# Reshaping a minibinder for thioredoxin

The target was thioredoxin from Candidatus Parvarchaeota.

Target sequence: MAENLDESTFHQTLKDTDLALVDFWAEWCMPCKMLEPVLAEVEKEMSGKLKFFRLNVDENPNIASEYGIEGIPTLIVFKQGKPLNAIVGFRPKAQLEKDINESIN

Starting binder: MDEEMLREYDELVRRVERFARRNGASDDEIRRFMRIMLGRGQRIILEDYLREYPPDRRRRKFEEFLRLHEEFLYRRFARRR

The structures were computed rather than measured, so every binding effect drawn from them is a prediction.

## Round 1

Glutamine in place of the binder's His69 left predicted binding about as it was. Histidine had rested on the target's Met30 and Pro31, while glutamine only brushed Trp28. Binder Tyr49 reached target Met34, perhaps compensating. The starting design remained the template, our best design so far.

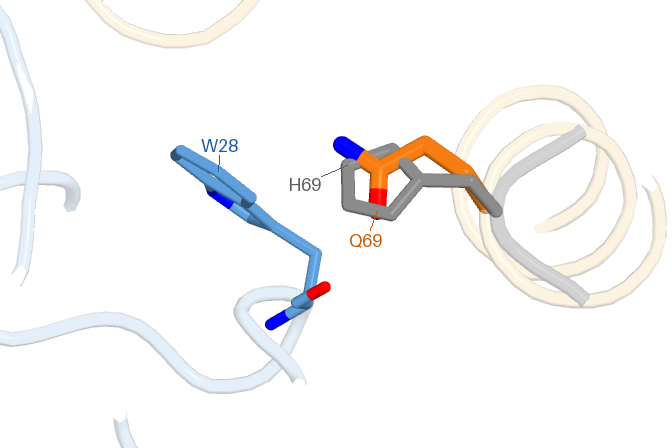
Glutamine (orange) in place of His69 (gray) near target Trp28 (blue), with the old binder laid onto the new pose. Dashes in these pictures mark polar contacts in a single prediction; some don't hold up in repeat predictions, and the text doesn't count them.

## Round 2

Basically, histidine in place of Phe72 pushed predicted binding sharply upward. On helix 4, phenylalanine had lain against the target's Glu27, Trp28, Met30 and Lys33. Histidine kept Trp28 and hydrogen-bonded to Asp58, suggesting that a polar ring suited this aromatic and acidic spot. The pose also shifted, bringing binder Arg35 into a salt bridge with target Glu70. This became the template.

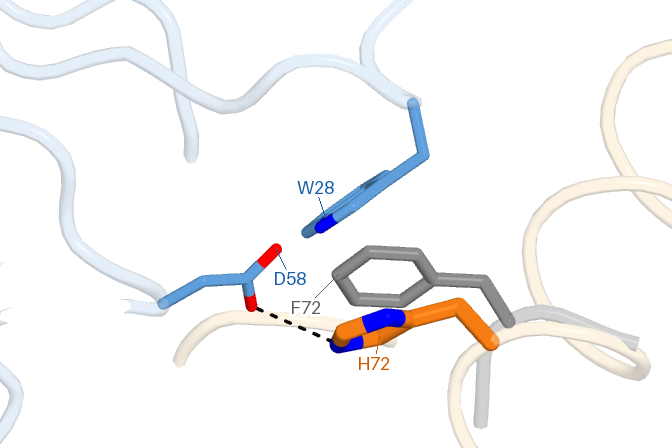
Histidine in place of Phe72 near target Trp28 and Asp58, with the old binder laid onto the new pose.

## Round 3

With tyrosine in place of Glu52, set against the template, the predicted advantage went to the variant. On helix 3, glutamate had touched the target's Met34 and Phe90. Tyrosine touched only Phe90, and binder Arg35 lost its salt bridge, but a ring probably suited this greasy patch better than a charge did. The mutation was carried forward.

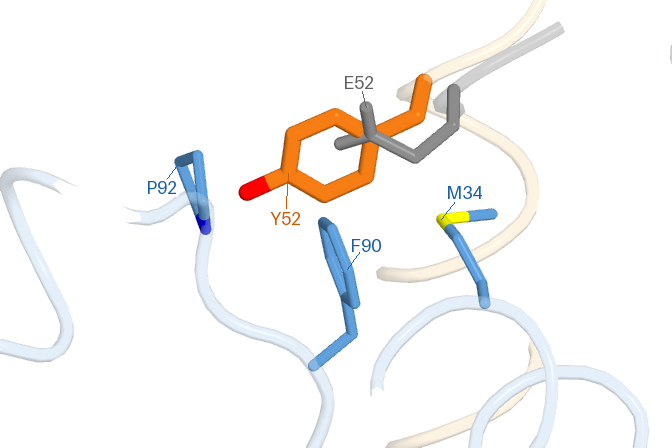
Tyrosine in place of Glu52 near target Met34, Phe90 and Pro92.

## Round 4

The variant with alanine in place of Glu17 and threonine in place of Gly41 looked, as modelled, far worse than the template. Position 17, on helix 1, had no lasting target contact either way. On helix 3, threonine pressed on the target's Glu70 and Gly71, which glycine had only grazed. The pose moved, and binder Gln42 lost its backbone hydrogen bond to target Glu70. Crowding was plausible, though neither mutation was tested alone.

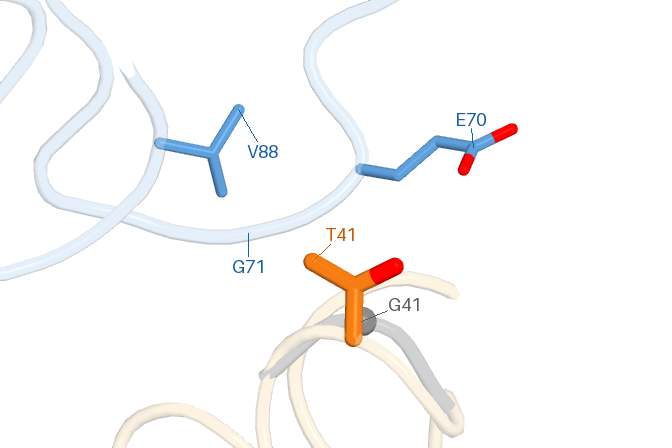
Threonine in place of Gly41 near target Glu70, Gly71 and Val88.

## Round 5

With histidine in place of Gly41 and tyrosine in place of His69, the design was predicted to bind worse. Either ring at 69 lay against target Trp28. His41 gained a hydrogen bond to target Glu70, but binder Gln42 again lost its own, hinting that a side chain at 41 obstructed the backbones' close approach.

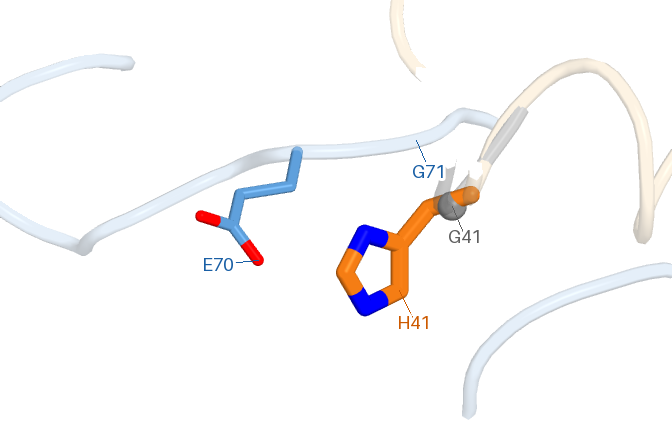
Histidine in place of Gly41 near target Glu70 and Gly71.

## Round 6

Valine in place of Ile45, with glutamine in place of His69, greatly weakened predicted binding. From helix 3, isoleucine had reached the target's Pro31, Gly71, Ile72, Val88 and Gly89; the shorter valine lost Ile72 and Val88. Position 69 stayed on target Trp28. An underfilled pocket seemed the likelier cause, although glutamine had been tested alone only on the starting design.

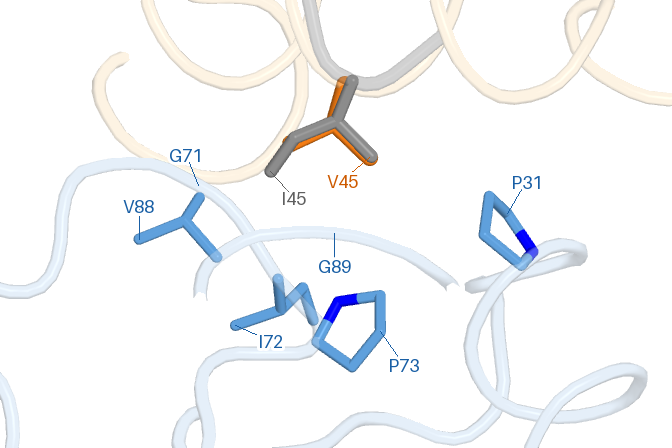
Valine in place of Ile45 near target Pro31, Gly71, Ile72 and Val88.

## Round 7

Phenylalanine in place of Tyr49 pushed predicted binding downward. This helix 3 ring kept the target's Met30, Pro31 and Met34 and added Phe90, while binder Tyr53 slipped off target Met34. The contacts did not clearly explain why the hydroxyl mattered.

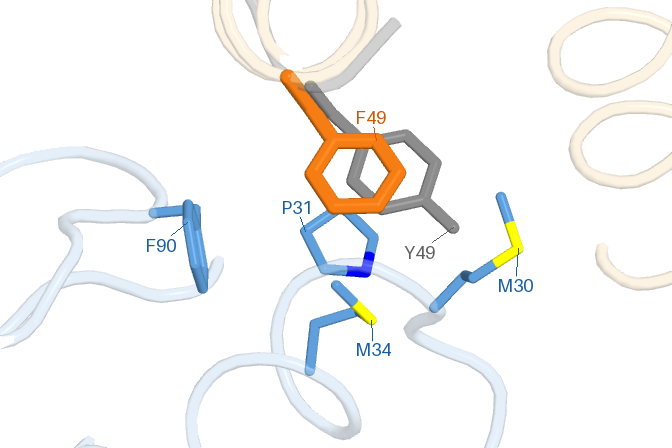
Phenylalanine in place of Tyr49 near target Met30, Pro31, Met34 and Phe90.

## Round 8

Between tryptophan in place of Ile36 and the template, the predictions heavily favored the template. On helix 2, isoleucine had touched the target's Ile69; tryptophan added Val57, Pro61 and Glu70. Meanwhile, binder Arg35 lost target Glu70. Despite its wider reach, the bulky ring may have fitted poorly.

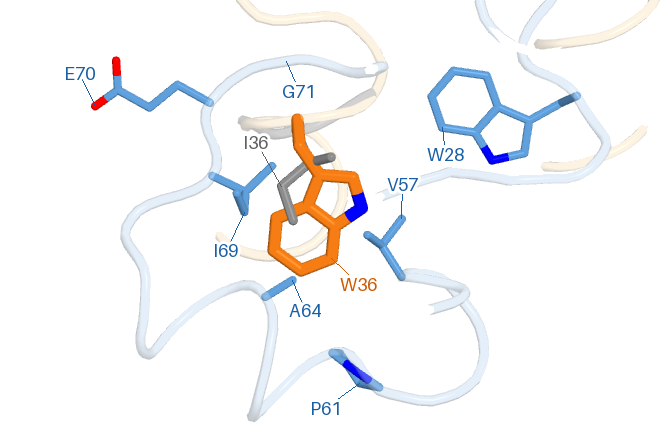
Tryptophan in place of Ile36 near target Val57, Pro61, Ile69 and Glu70.

## Round 9

The variant with arginine in place of Met37 and glutamate in place of Tyr52 looked like a much worse binder in the predictions. On helix 2, arginine kept methionine's contact with target Trp28 and added a salt bridge to Asp58. Glutamate still touched target Phe90, but reversed the favorable mutation of round 3, so arginine's own effect remained unknown.

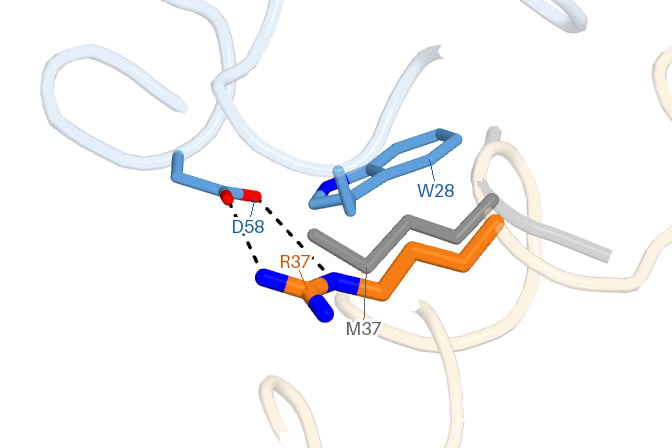
Arginine in place of Met37 near target Trp28 and Asp58.

## Round 10

With histidine in place of Ile45, the design was expected to bind far worse. Histidine hydrogen-bonded to the backbone of target Ile72 but lost Pro31. That bond probably could not repay the cost of burying a flat, polar ring in a largely nonpolar pocket.

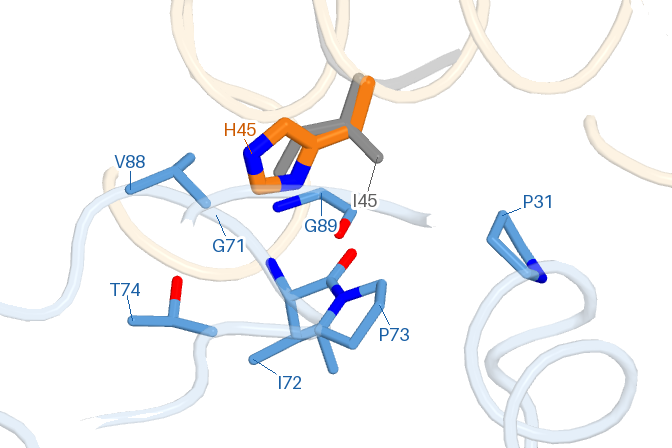
Histidine in place of Ile45 near target Pro31, Ile72 and Val88.

## Round 11

Lysine in place of Ile36, with leucine in place of Tyr52, severely weakened computed binding. Lysine left the target's Ile69 and merely skimmed Trp28 and Val57, while leucine stayed on Phe90. Binder Ile45 also lost target Pro31. Poorer nonpolar packing may have been responsible, but the blame could not be divided.

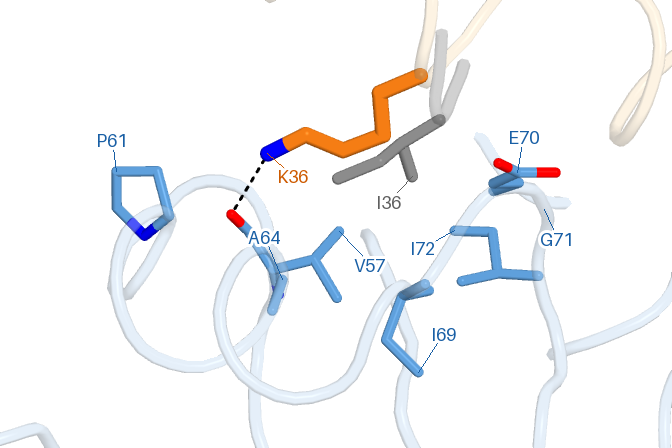
Lysine in place of Ile36 near target Val57 and Ile69.

## Round 12

Basically, leucine in place of Met37 moved predicted binding nowhere. Both leaned on target Trp28, apparently offering its ring a similar greasy surface. The template kept methionine.

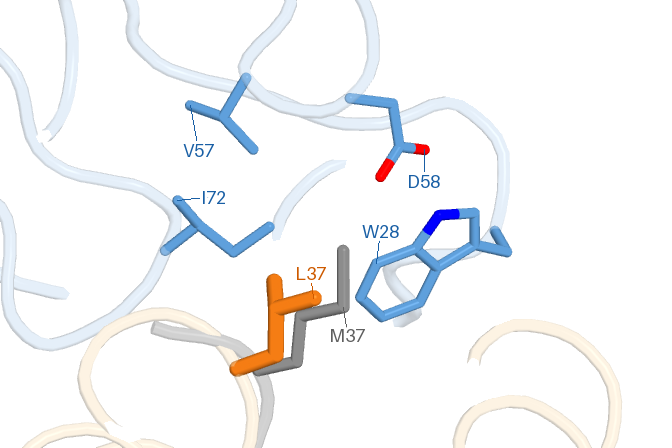
Leucine in place of Met37 near target Trp28, Val57, Asp58 and Ile72.

## Round 13

When tyrosine in place of Ile45 and aspartate in place of Tyr49 were weighed together against the template, the template held a large predicted advantage. The original pair had covered nonpolar target residues including Pro31, Met34 and Val88. Added bulk and charge may have spoiled that fit, but the new pose was too uncertain to read.

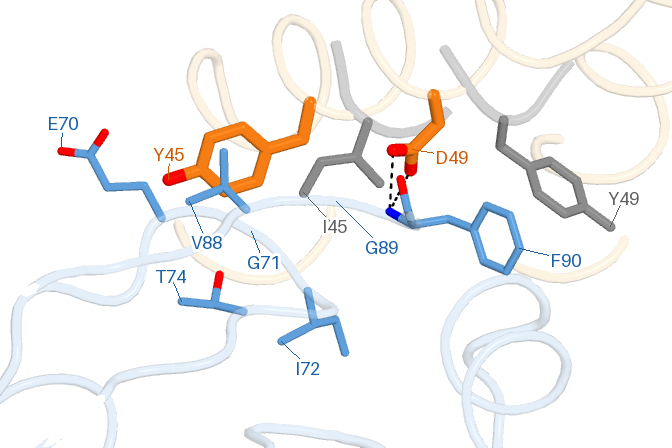
Tyrosine in place of Ile45 and aspartate in place of Tyr49, with target Ile72, Val88 and Phe90.

## Round 14

The variant with isoleucine in place of Leu68 looked neither better nor worse in the predictions. This helix 4 position kept target Met30 and added Trp28, so either nonpolar shape seemed acceptable. Leucine stayed.

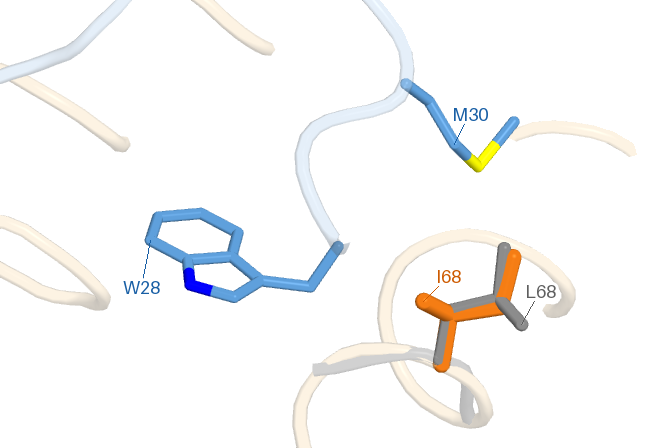
Isoleucine in place of Leu68 near target Trp28 and Met30.

## Round 15

With tyrosine in place of Phe33, the design was predicted to bind about as well. In the template, this helix 2 phenylalanine had no consistent target contact. Tyrosine touched and hydrogen-bonded to target Asp58, perhaps merely replacing bonds to water. It was not kept.

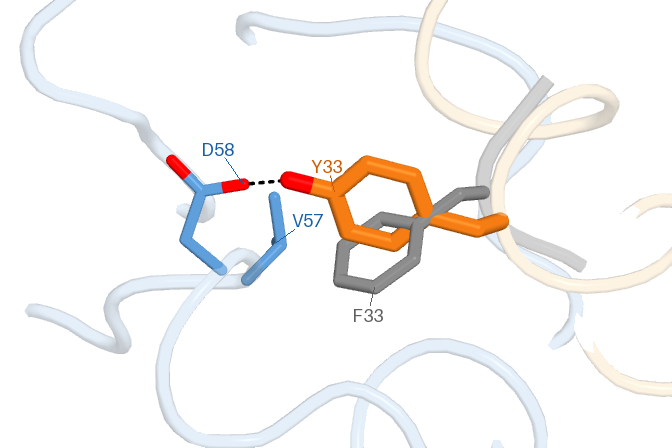
Tyrosine in place of Phe33 near target Val57 and Asp58.

## Round 16

Tryptophan in place of the binder's Glu64 greatly weakened modelled binding. Both side chains reached from helix 4 to target Met30, so the contacts left this loss unexplained.

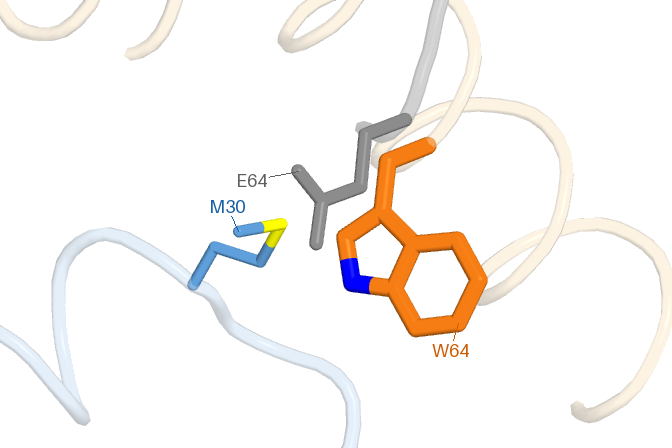
Tryptophan in place of Glu64 near target Met30.

## Round 17

Arginine in place of Ile36 drove predicted binding down. It kept the target's Ile69, added Val57 and Ala64, and hydrogen-bonded to Ser65. As with tryptophan and possibly lysine, a longer side chain seemed less suited to this mostly nonpolar patch than compact isoleucine.

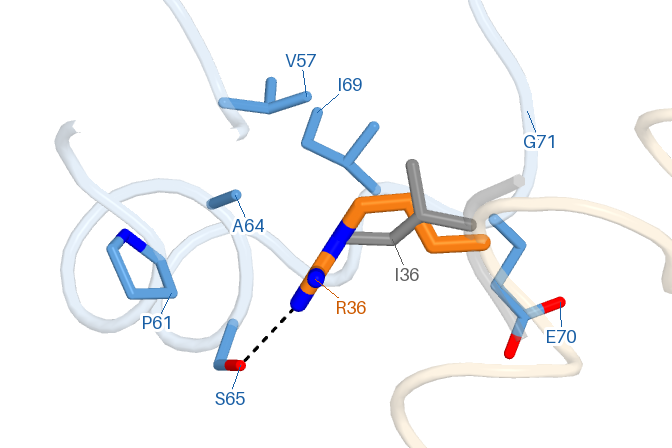
Arginine in place of Ile36 near target Val57, Ala64, Ser65 and Ile69.

## Round 18

For glutamate in place of Arg76 versus the template, the predicted advantage lay with the template. From helix 4, arginine had hydrogen-bonded to the backbone of target Asp58. Glutamate found no stable partner, probably because it could not donate that bond and shared the aspartate's charge.

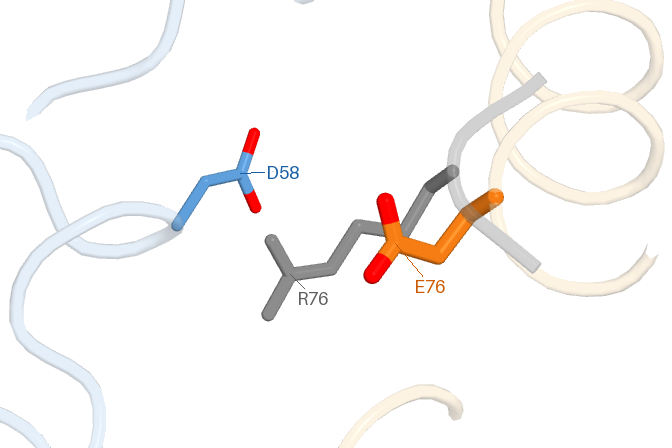
Glutamate in place of Arg76 near target Asp58.

## Round 19

The variant with valine in place of Met37 and glycine in place of Asp56 looked, as modelled, like a better binder. Valine kept target Trp28, while position 56, on helix 4, had no regular target contact before or after. Binder Ile36 gained target Val57 and a backbone hydrogen bond with Gly71, although binder His72 lost its bond to target Asp58. The smaller valine may have let helix 2 settle closer, but glycine could also have contributed. Both were kept.

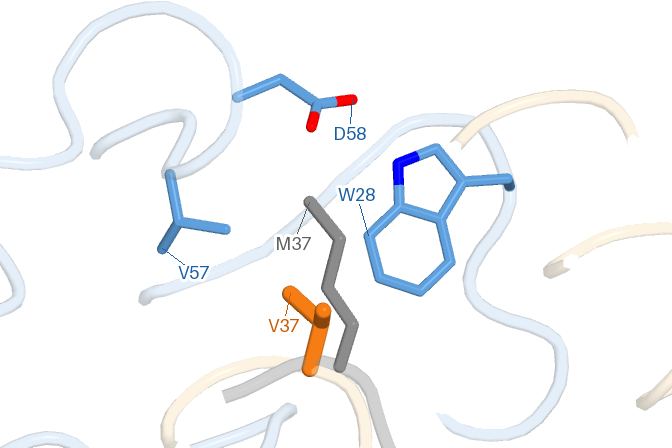
Valine in place of Met37 near target Trp28, Val57 and Asp58.

## What this target wanted

That last template was the best overall, predicted to bind far better than the start. It carried Val37, Tyr52, Gly56 and His72.

Final binder: MDEEMLREYDELVRRVERFARRNGASDDEIRRFMRIVLGRGQRIILEDYLRYYPPGRRRRKFEEFLRLHEEHLYRRFARRR

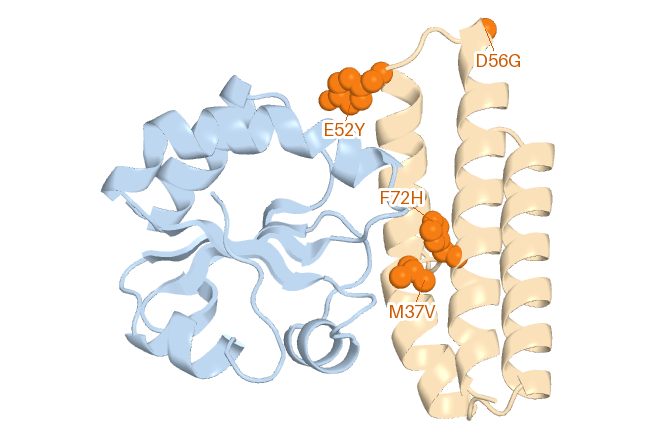
The final complex, with the target pale blue, the binder pale orange and the side chains that differ from the start as orange spheres.

The predictions favored closely fitted nonpolar side chains: binder Ile45 among the target's Pro31, Ile72 and Val88, and binder Ile36 against the target's Val57 and Ile69. They preferred tyrosines at 49 and 52, facing target Met34 and Phe90. Around target Trp28 and Asp58, they favored histidine at 72, arginine at 76 and, less certainly, a small nonpolar residue at 37. Glycine at 41 appeared to leave room for binder Gln42 to bond with the target's backbone.

They argued against bulk or charge at 36, a polar ring or probably a shorter side chain at 45, acids at 52 and 76, and tryptophan at 64. Extra contacts alone were no reliable guide to better predicted binding.